# Recognizing a strand edge and its neighboring helix in a DUF6894 protein

An exposed β-strand offers backbone hydrogen bonds to almost any strand that lies alongside it, so a selective partner must also complement the surrounding side chains. On the DUF6894 family protein from Bradyrhizobium, those surroundings include a helix with both nonpolar and charged residues. This was the problem facing a 69-residue minibinder.

Target sequence: MEHAARLGILELMPKYFFHVHSAKPSHDEVGEDLPDDETAWRAATRLVGEVMRDINGKFRPGQDWSLEVTNEARKPIYFITIGSRKLA

Starting binder: MEITIRFKKLSLDDGDEIIEIRVNIYHWDDDGDLYEYEFVFIFNDDKLVNILKRVRESLEEILKLMLKQ

Predicted starting complex, target first:
Amino acid sequence: MEHAARLGILELMPKYFFHVHSAKPSHDEVGEDLPDDETAWRAATRLVGEVMRDINGKFRPGQDWSLEVTNEARKPIYFITIGSRKLA
Amino acid sequence: MEITIRFKKLSLDDGDEIIEIRVNIYHWDDDGDLYEYEFVFIFNDDKLVNILKRVRESLEEILKLMLKQ
Repeated sequence: MEHAARLGILELMPKYFFHVHSAKPSHDEVGEDLPDDETAWRAATRLVGEVMRDINGKFRPGQDWSLEVTNEARKPIYFITIGSRKLA
Repeated sequence: MEITIRFKKLSLDDGDEIIEIRVNIYHWDDDGDLYEYEFVFIFNDDKLVNILKRVRESLEEILKLMLKQ
């Protein structure tokens, strides 16, 4: 708090946290300095794309994936879940 | 390929508003297997036009990856 002015330029950028919940959950304790919510959304979409590439469109039972994006106030602003199942 | 999109707007008791967009994509892969992919996007208290733009952008990326193979 008292050192909020150390990196004045970085202090002007909002910070976003990306929490992944899967079989191997990941809590983002560091965060990412991004200029706005739209940039955070594009980053979230990129993460979704990486998951889709990993599953290569194939069924993976029990491997639900979710992402929660929070802003600096720890308020959730985006939440994405991905599930897949083979139907036939 | 079939894609269904459901829009739901929920008003919470504390005055918060949640917008949920649920997208189900039904896709036959190269092996002839039928898969259902469910993407649930939840946005907290934002303008509808921004939410629709975000979902469109995400769906474009998702579909590009699914159809690329």

All structures and effects described here were computed, and none has been confirmed by experiment.

The binder's third strand paired with the target strand running from Phe79 to Ala88, while its helix lay against the target's helical face. Each candidate was made from the best design so far and compared with it.

## The paired strands

V40S left the ranking essentially unchanged. Serine made the same backbone hydrogen bond to the target's Thr81 as valine had, an interaction that needs no particular side chain. The starting design was retained.

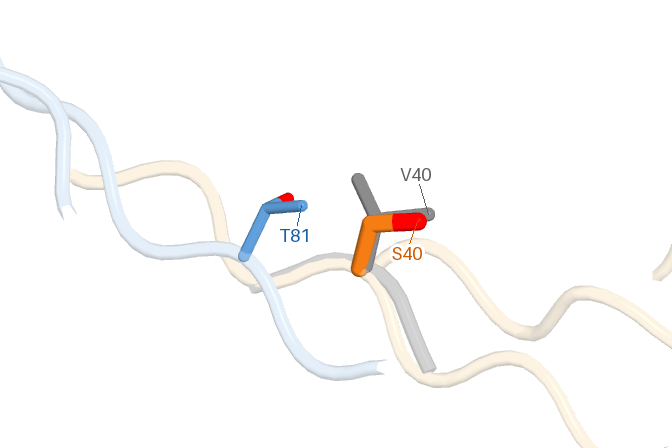
V40S beside target Thr81, with the old side chain gray, the new one orange and target residues blue. Here and below, any dashes link polar atoms that lie close in one sampled model; the discussion ignores those that don't recur across predictions.

F39N combined with M66D ranked far lower, and no reliable pose emerged. Both original side chains had rested on the target's Met52, with Phe39 also touching Ile82. Polar groups probably suited this nonpolar patch poorly, though neither change was tested alone.

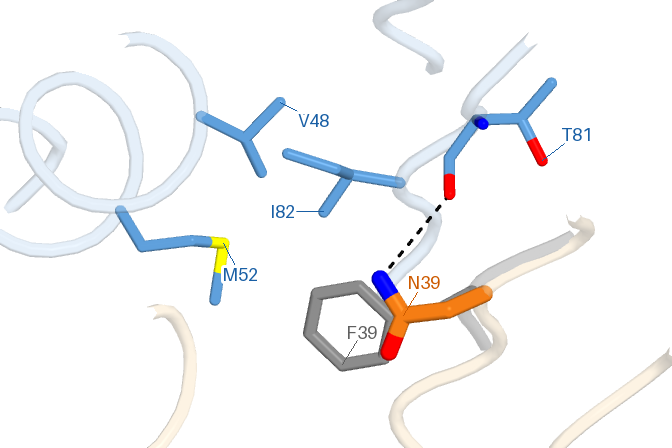
F39N with target Val48, Met52 and Ile82.

With Y35R, predicted binding stayed about the same, and the change was dropped. Arginine lay against the target's Lys86 as tyrosine had, its long chain perhaps supplying comparable surface.

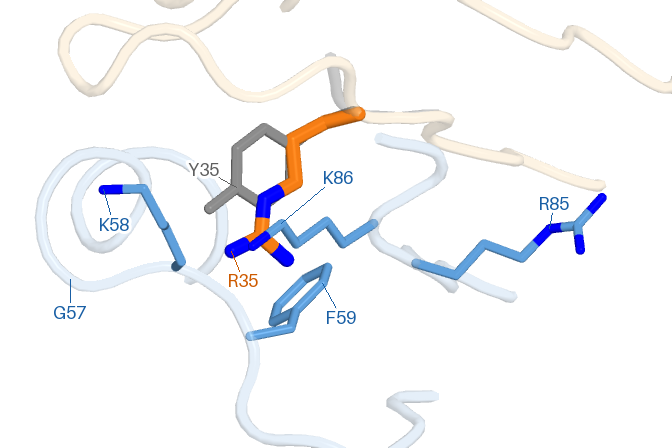
Y35R near target Lys58, Arg85 and Lys86.

Y35H was predicted to weaken binding. Histidine also touched the target's Lys86, so the contacts offered no clear explanation, although its smaller side chain may have covered less of the site.

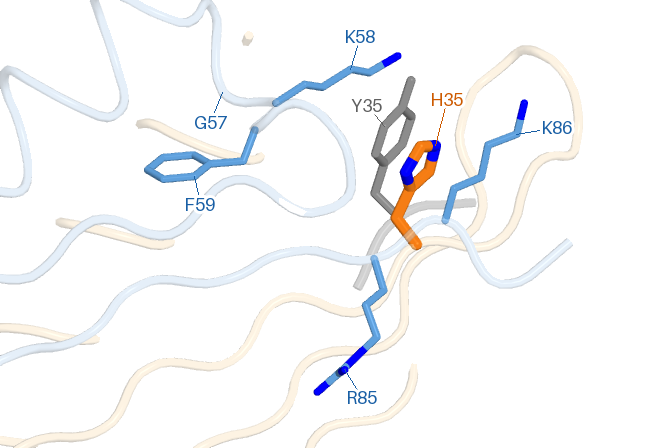
Y35H near target Lys58, Arg85 and Lys86.

The candidate carrying D33Y and F39L ranked lower. Tyr33 stayed against the target's Lys86 but could not form aspartate's salt bridge. Leu39 only grazed target Phe79 and Ile80, whereas phenylalanine had packed against Met52 and Ile82. Either loss could have mattered.

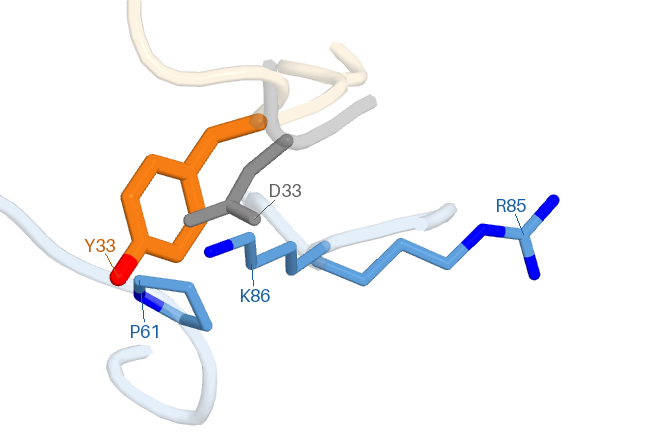
D33Y near target Arg85 and Lys86, with the old binder laid onto the new pose.

Together, L34F and Y35W were predicted to strengthen binding, and both were carried forward. Phe34 kept the backbone bonds to the target's Leu87 and Ala88 and extended its packing from Leu87 to Ala88. Trp35 reached beyond target Lys86 to Arg60, Pro61 and Arg85. Broader rings plausibly covered more of this end of the site, but their separate contributions were unresolved.

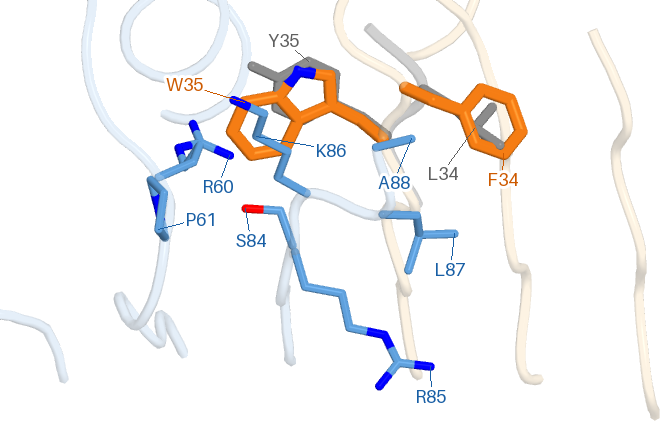
L34F and Y35W among target Arg60, Pro61 and Arg85 to Ala88.

## Around the target's Trp41 and Ile77

F43Y ranked far lower. Both rings sat against the target's Trp41 and Tyr78, so the contacts did not account for the drop. The added hydroxyl may have been costly to bury between those aromatics.

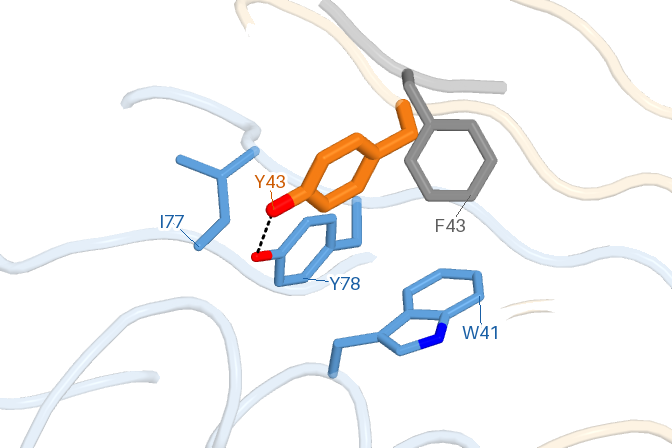
F43Y beside target Trp41 and Tyr78.

Pairing E38S with F41L was predicted to weaken binding greatly. Ser38 preserved the backbone bond to the target's Gly83, and Leu41 still touched target Trp41 and Ile80. A salt bridge to target Lys75 passed from the binder's Asp45 to its Asp16. Leucine may have filled the space less well than phenylalanine, but the cause remained uncertain.

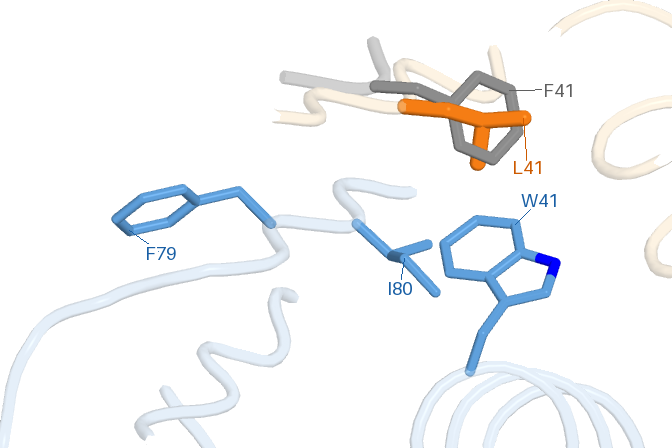
F41L beside target Trp41, Phe79 and Ile80.

N44M ranked higher and became part of the best design so far. Asparagine had hydrogen-bonded to the backbone of the target's Pro76. Methionine instead packed against Pro76 and Ile77 and formed a backbone bond with Ile77, apparently extending the strand pairing while adding nonpolar contact.

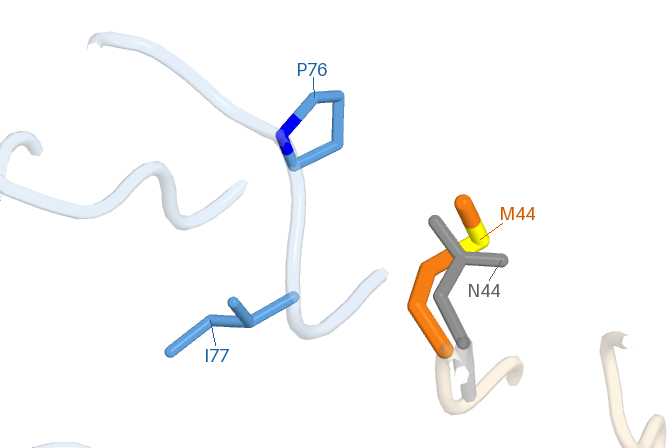
N44M beside target Pro76 and Ile77.

## The ends of the strand and their surroundings

F34M with E36L made no appreciable difference to the ranking and was set aside. Met34 gave up packing on the target's Ala88, and Leu36 lost the salt bridge to target Arg85 while still lying against Arg85 and Leu87. The backbone bonds survived, suggesting some latitude in these side chains.

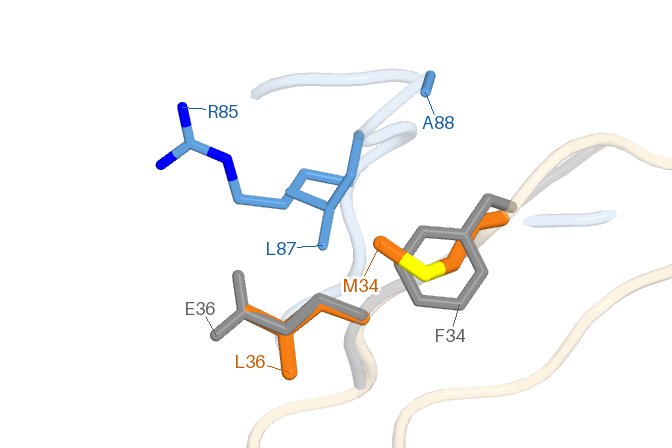
F34M and E36L with target Arg85, Leu87 and Ala88.

Predicted binding was also little affected by D29S, which was not kept. Although Asp29 had formed a salt bridge with the target's Lys58 in the starting model, neither it nor serine held a persistent contact in this comparison.

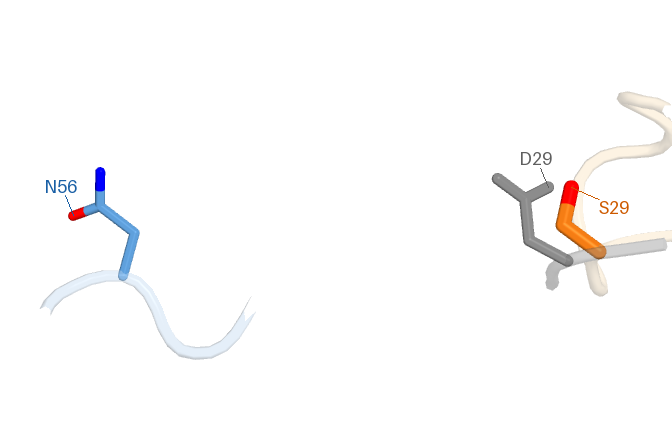
D29S near target Asn56.

F34Y ranked about level, so phenylalanine stayed. Tyrosine reproduced the packing and backbone bonds with the target's Leu87 and Ala88, and this position seemed to have room for a hydroxyl.

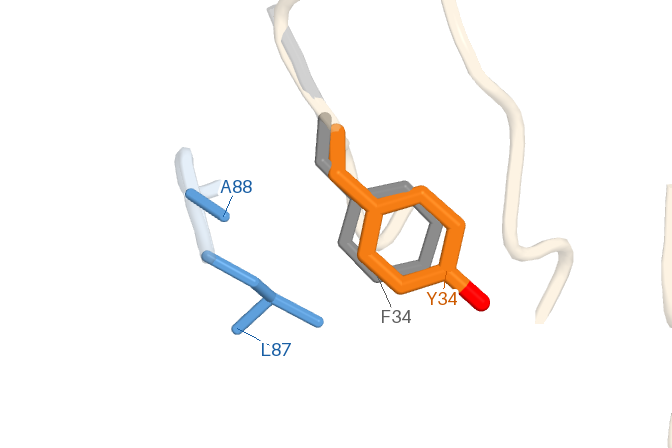
F34Y beside target Leu87 and Ala88.

A lower ranking followed E36K with M44Q. Lys36 replaced the salt bridge to the target's Arg85 with a nearby like charge. Gln44 kept the backbone bond to target Ile77 but lost methionine's packing. Since an uncharged residue at position 36 had been tolerated, repulsion or lost packing seemed likelier causes than the missing bridge alone.

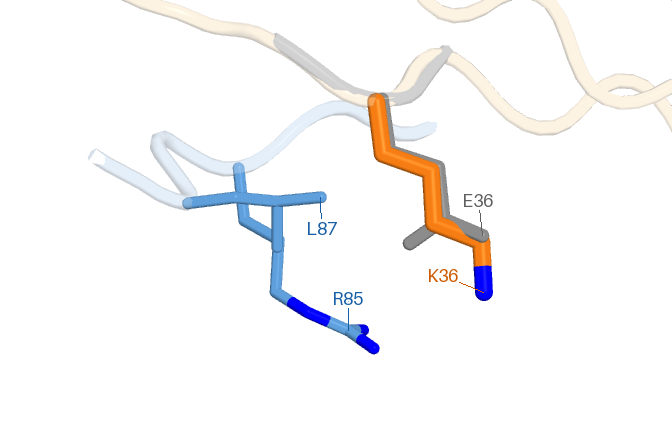
E36K beside target Arg85 and Leu87.

## The helical face and the adjoining strand

E61V was predicted to strengthen binding and was adopted. Glutamate in the binder's helix had scarcely reached the target's Thr45, whereas valine packed against it. A compact nonpolar group probably matched threonine's methyl better than a flexible, charged one.

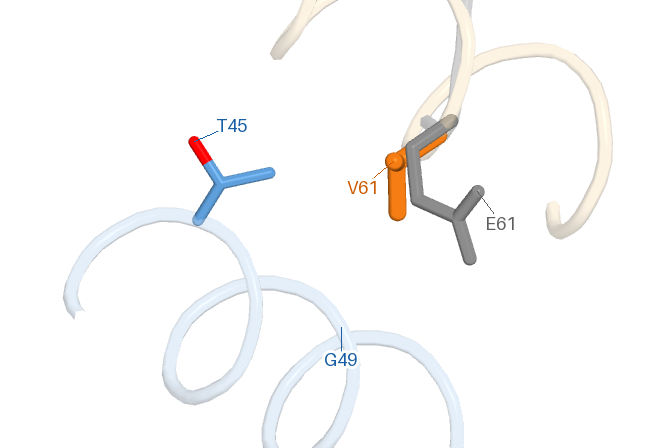
E61V near target Thr45 and Gly49.

On the strand, V40I ranked much the same and was not retained. As with serine, the backbone bond to the target's Thr81 persisted, and the extra carbon brought no new packing.

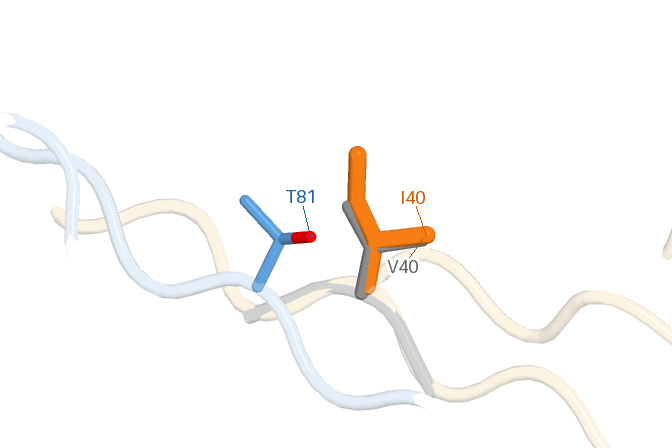
V40I beside target Thr81.

R54Y was predicted to weaken binding sharply. Arginine had formed a salt bridge with the target's Glu38, hydrogen-bonded to target Trp41 and Tyr78, and packed against both rings. Tyrosine kept only the packing on Trp41. The binder's Phe41 also lost contact with Trp41, and its Val61 with target Thr45. A neutral ring apparently could not replace arginine's combination of charge, reach and hydrogen bonding.

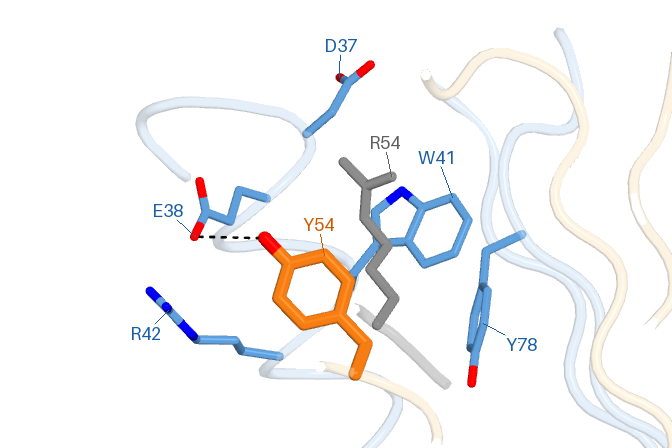
R54Y among target Glu38, Trp41 and Tyr78.

The combination of S58F and M66I ranked higher and became the best design so far. Ser58 had hydrogen-bonded to the target's Thr45, while phenylalanine packed against Trp41, Thr45, Val48 and Ile80, spanning the target's helix and strand. Ile66 touched target Met52 as methionine had. Filling the space at position 58 was a plausible explanation, though no candidate separated the two changes.

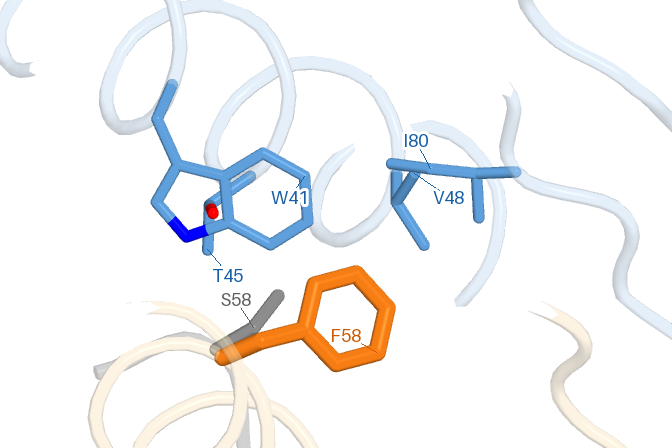
S58F among target Trp41, Thr45, Val48 and Ile80.

E36Y together with E57L ranked far lower and yielded no dependable pose. The changes removed glutamates that had formed salt bridges with the target's Arg85 and Arg42, respectively. Because leucine had been tolerated at position 36, tyrosine's bulk or the loss at position 57 may have been responsible.

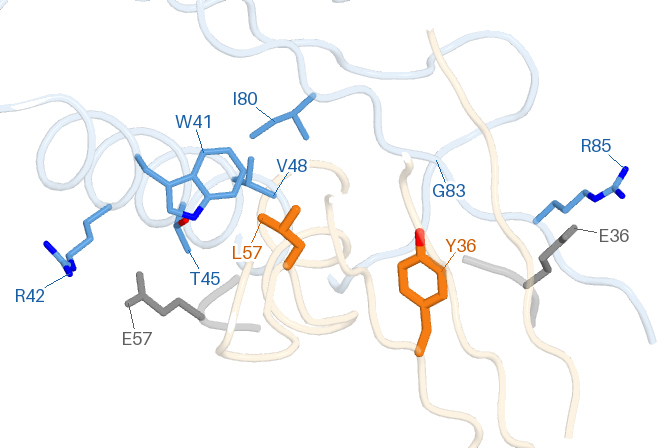
E36Y and E57L near target Arg42 and Arg85, with the variant laid onto the earlier design's pose.

## The assembled interface

The best design overall carried L34F, Y35W, N44M, S58F, E61V and M66I. It ranked far higher than the start, and its interface was predicted with confidence.

Final binder: MEITIRFKKLSLDDGDEIIEIRVNIYHWDDDGDFWEYEFVFIFMDDKLVNILKRVREFLEVILKLILKQ

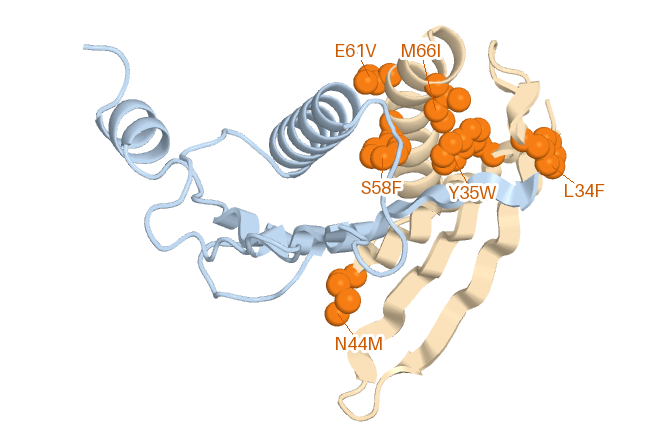
The final complex, with the target pale blue, the binder pale orange and side chains that differ from the start as orange spheres.

The predictions favored a binder strand paired with the target from Ile77 to Ala88, with large aromatics at binder positions 34 and 35 and methionine at 44. Position 40 accepted varied side chains. Against the target's nonpolar surface around Trp41, Thr45, Val48, Met52 and Ile80, the preferred binder had phenylalanines at 39, 41, 43 and 58, valine at 61 and a hydrophobic residue at 66. Among its charges, Arg54 facing target Glu38 had the clearest support, while acids at 33, 36 and 57 complemented target Lys86, Arg85 and Arg42.

The predictions argued against tyrosine at binder positions 43 and 54 and histidine at 35. With less certainty, because the changes came in pairs, they also disfavored polar groups against the target's Met52, smaller residues at binder positions 39 and 41, a positive charge beside target Arg85, and removing the acids at binder positions 36 and 57 together.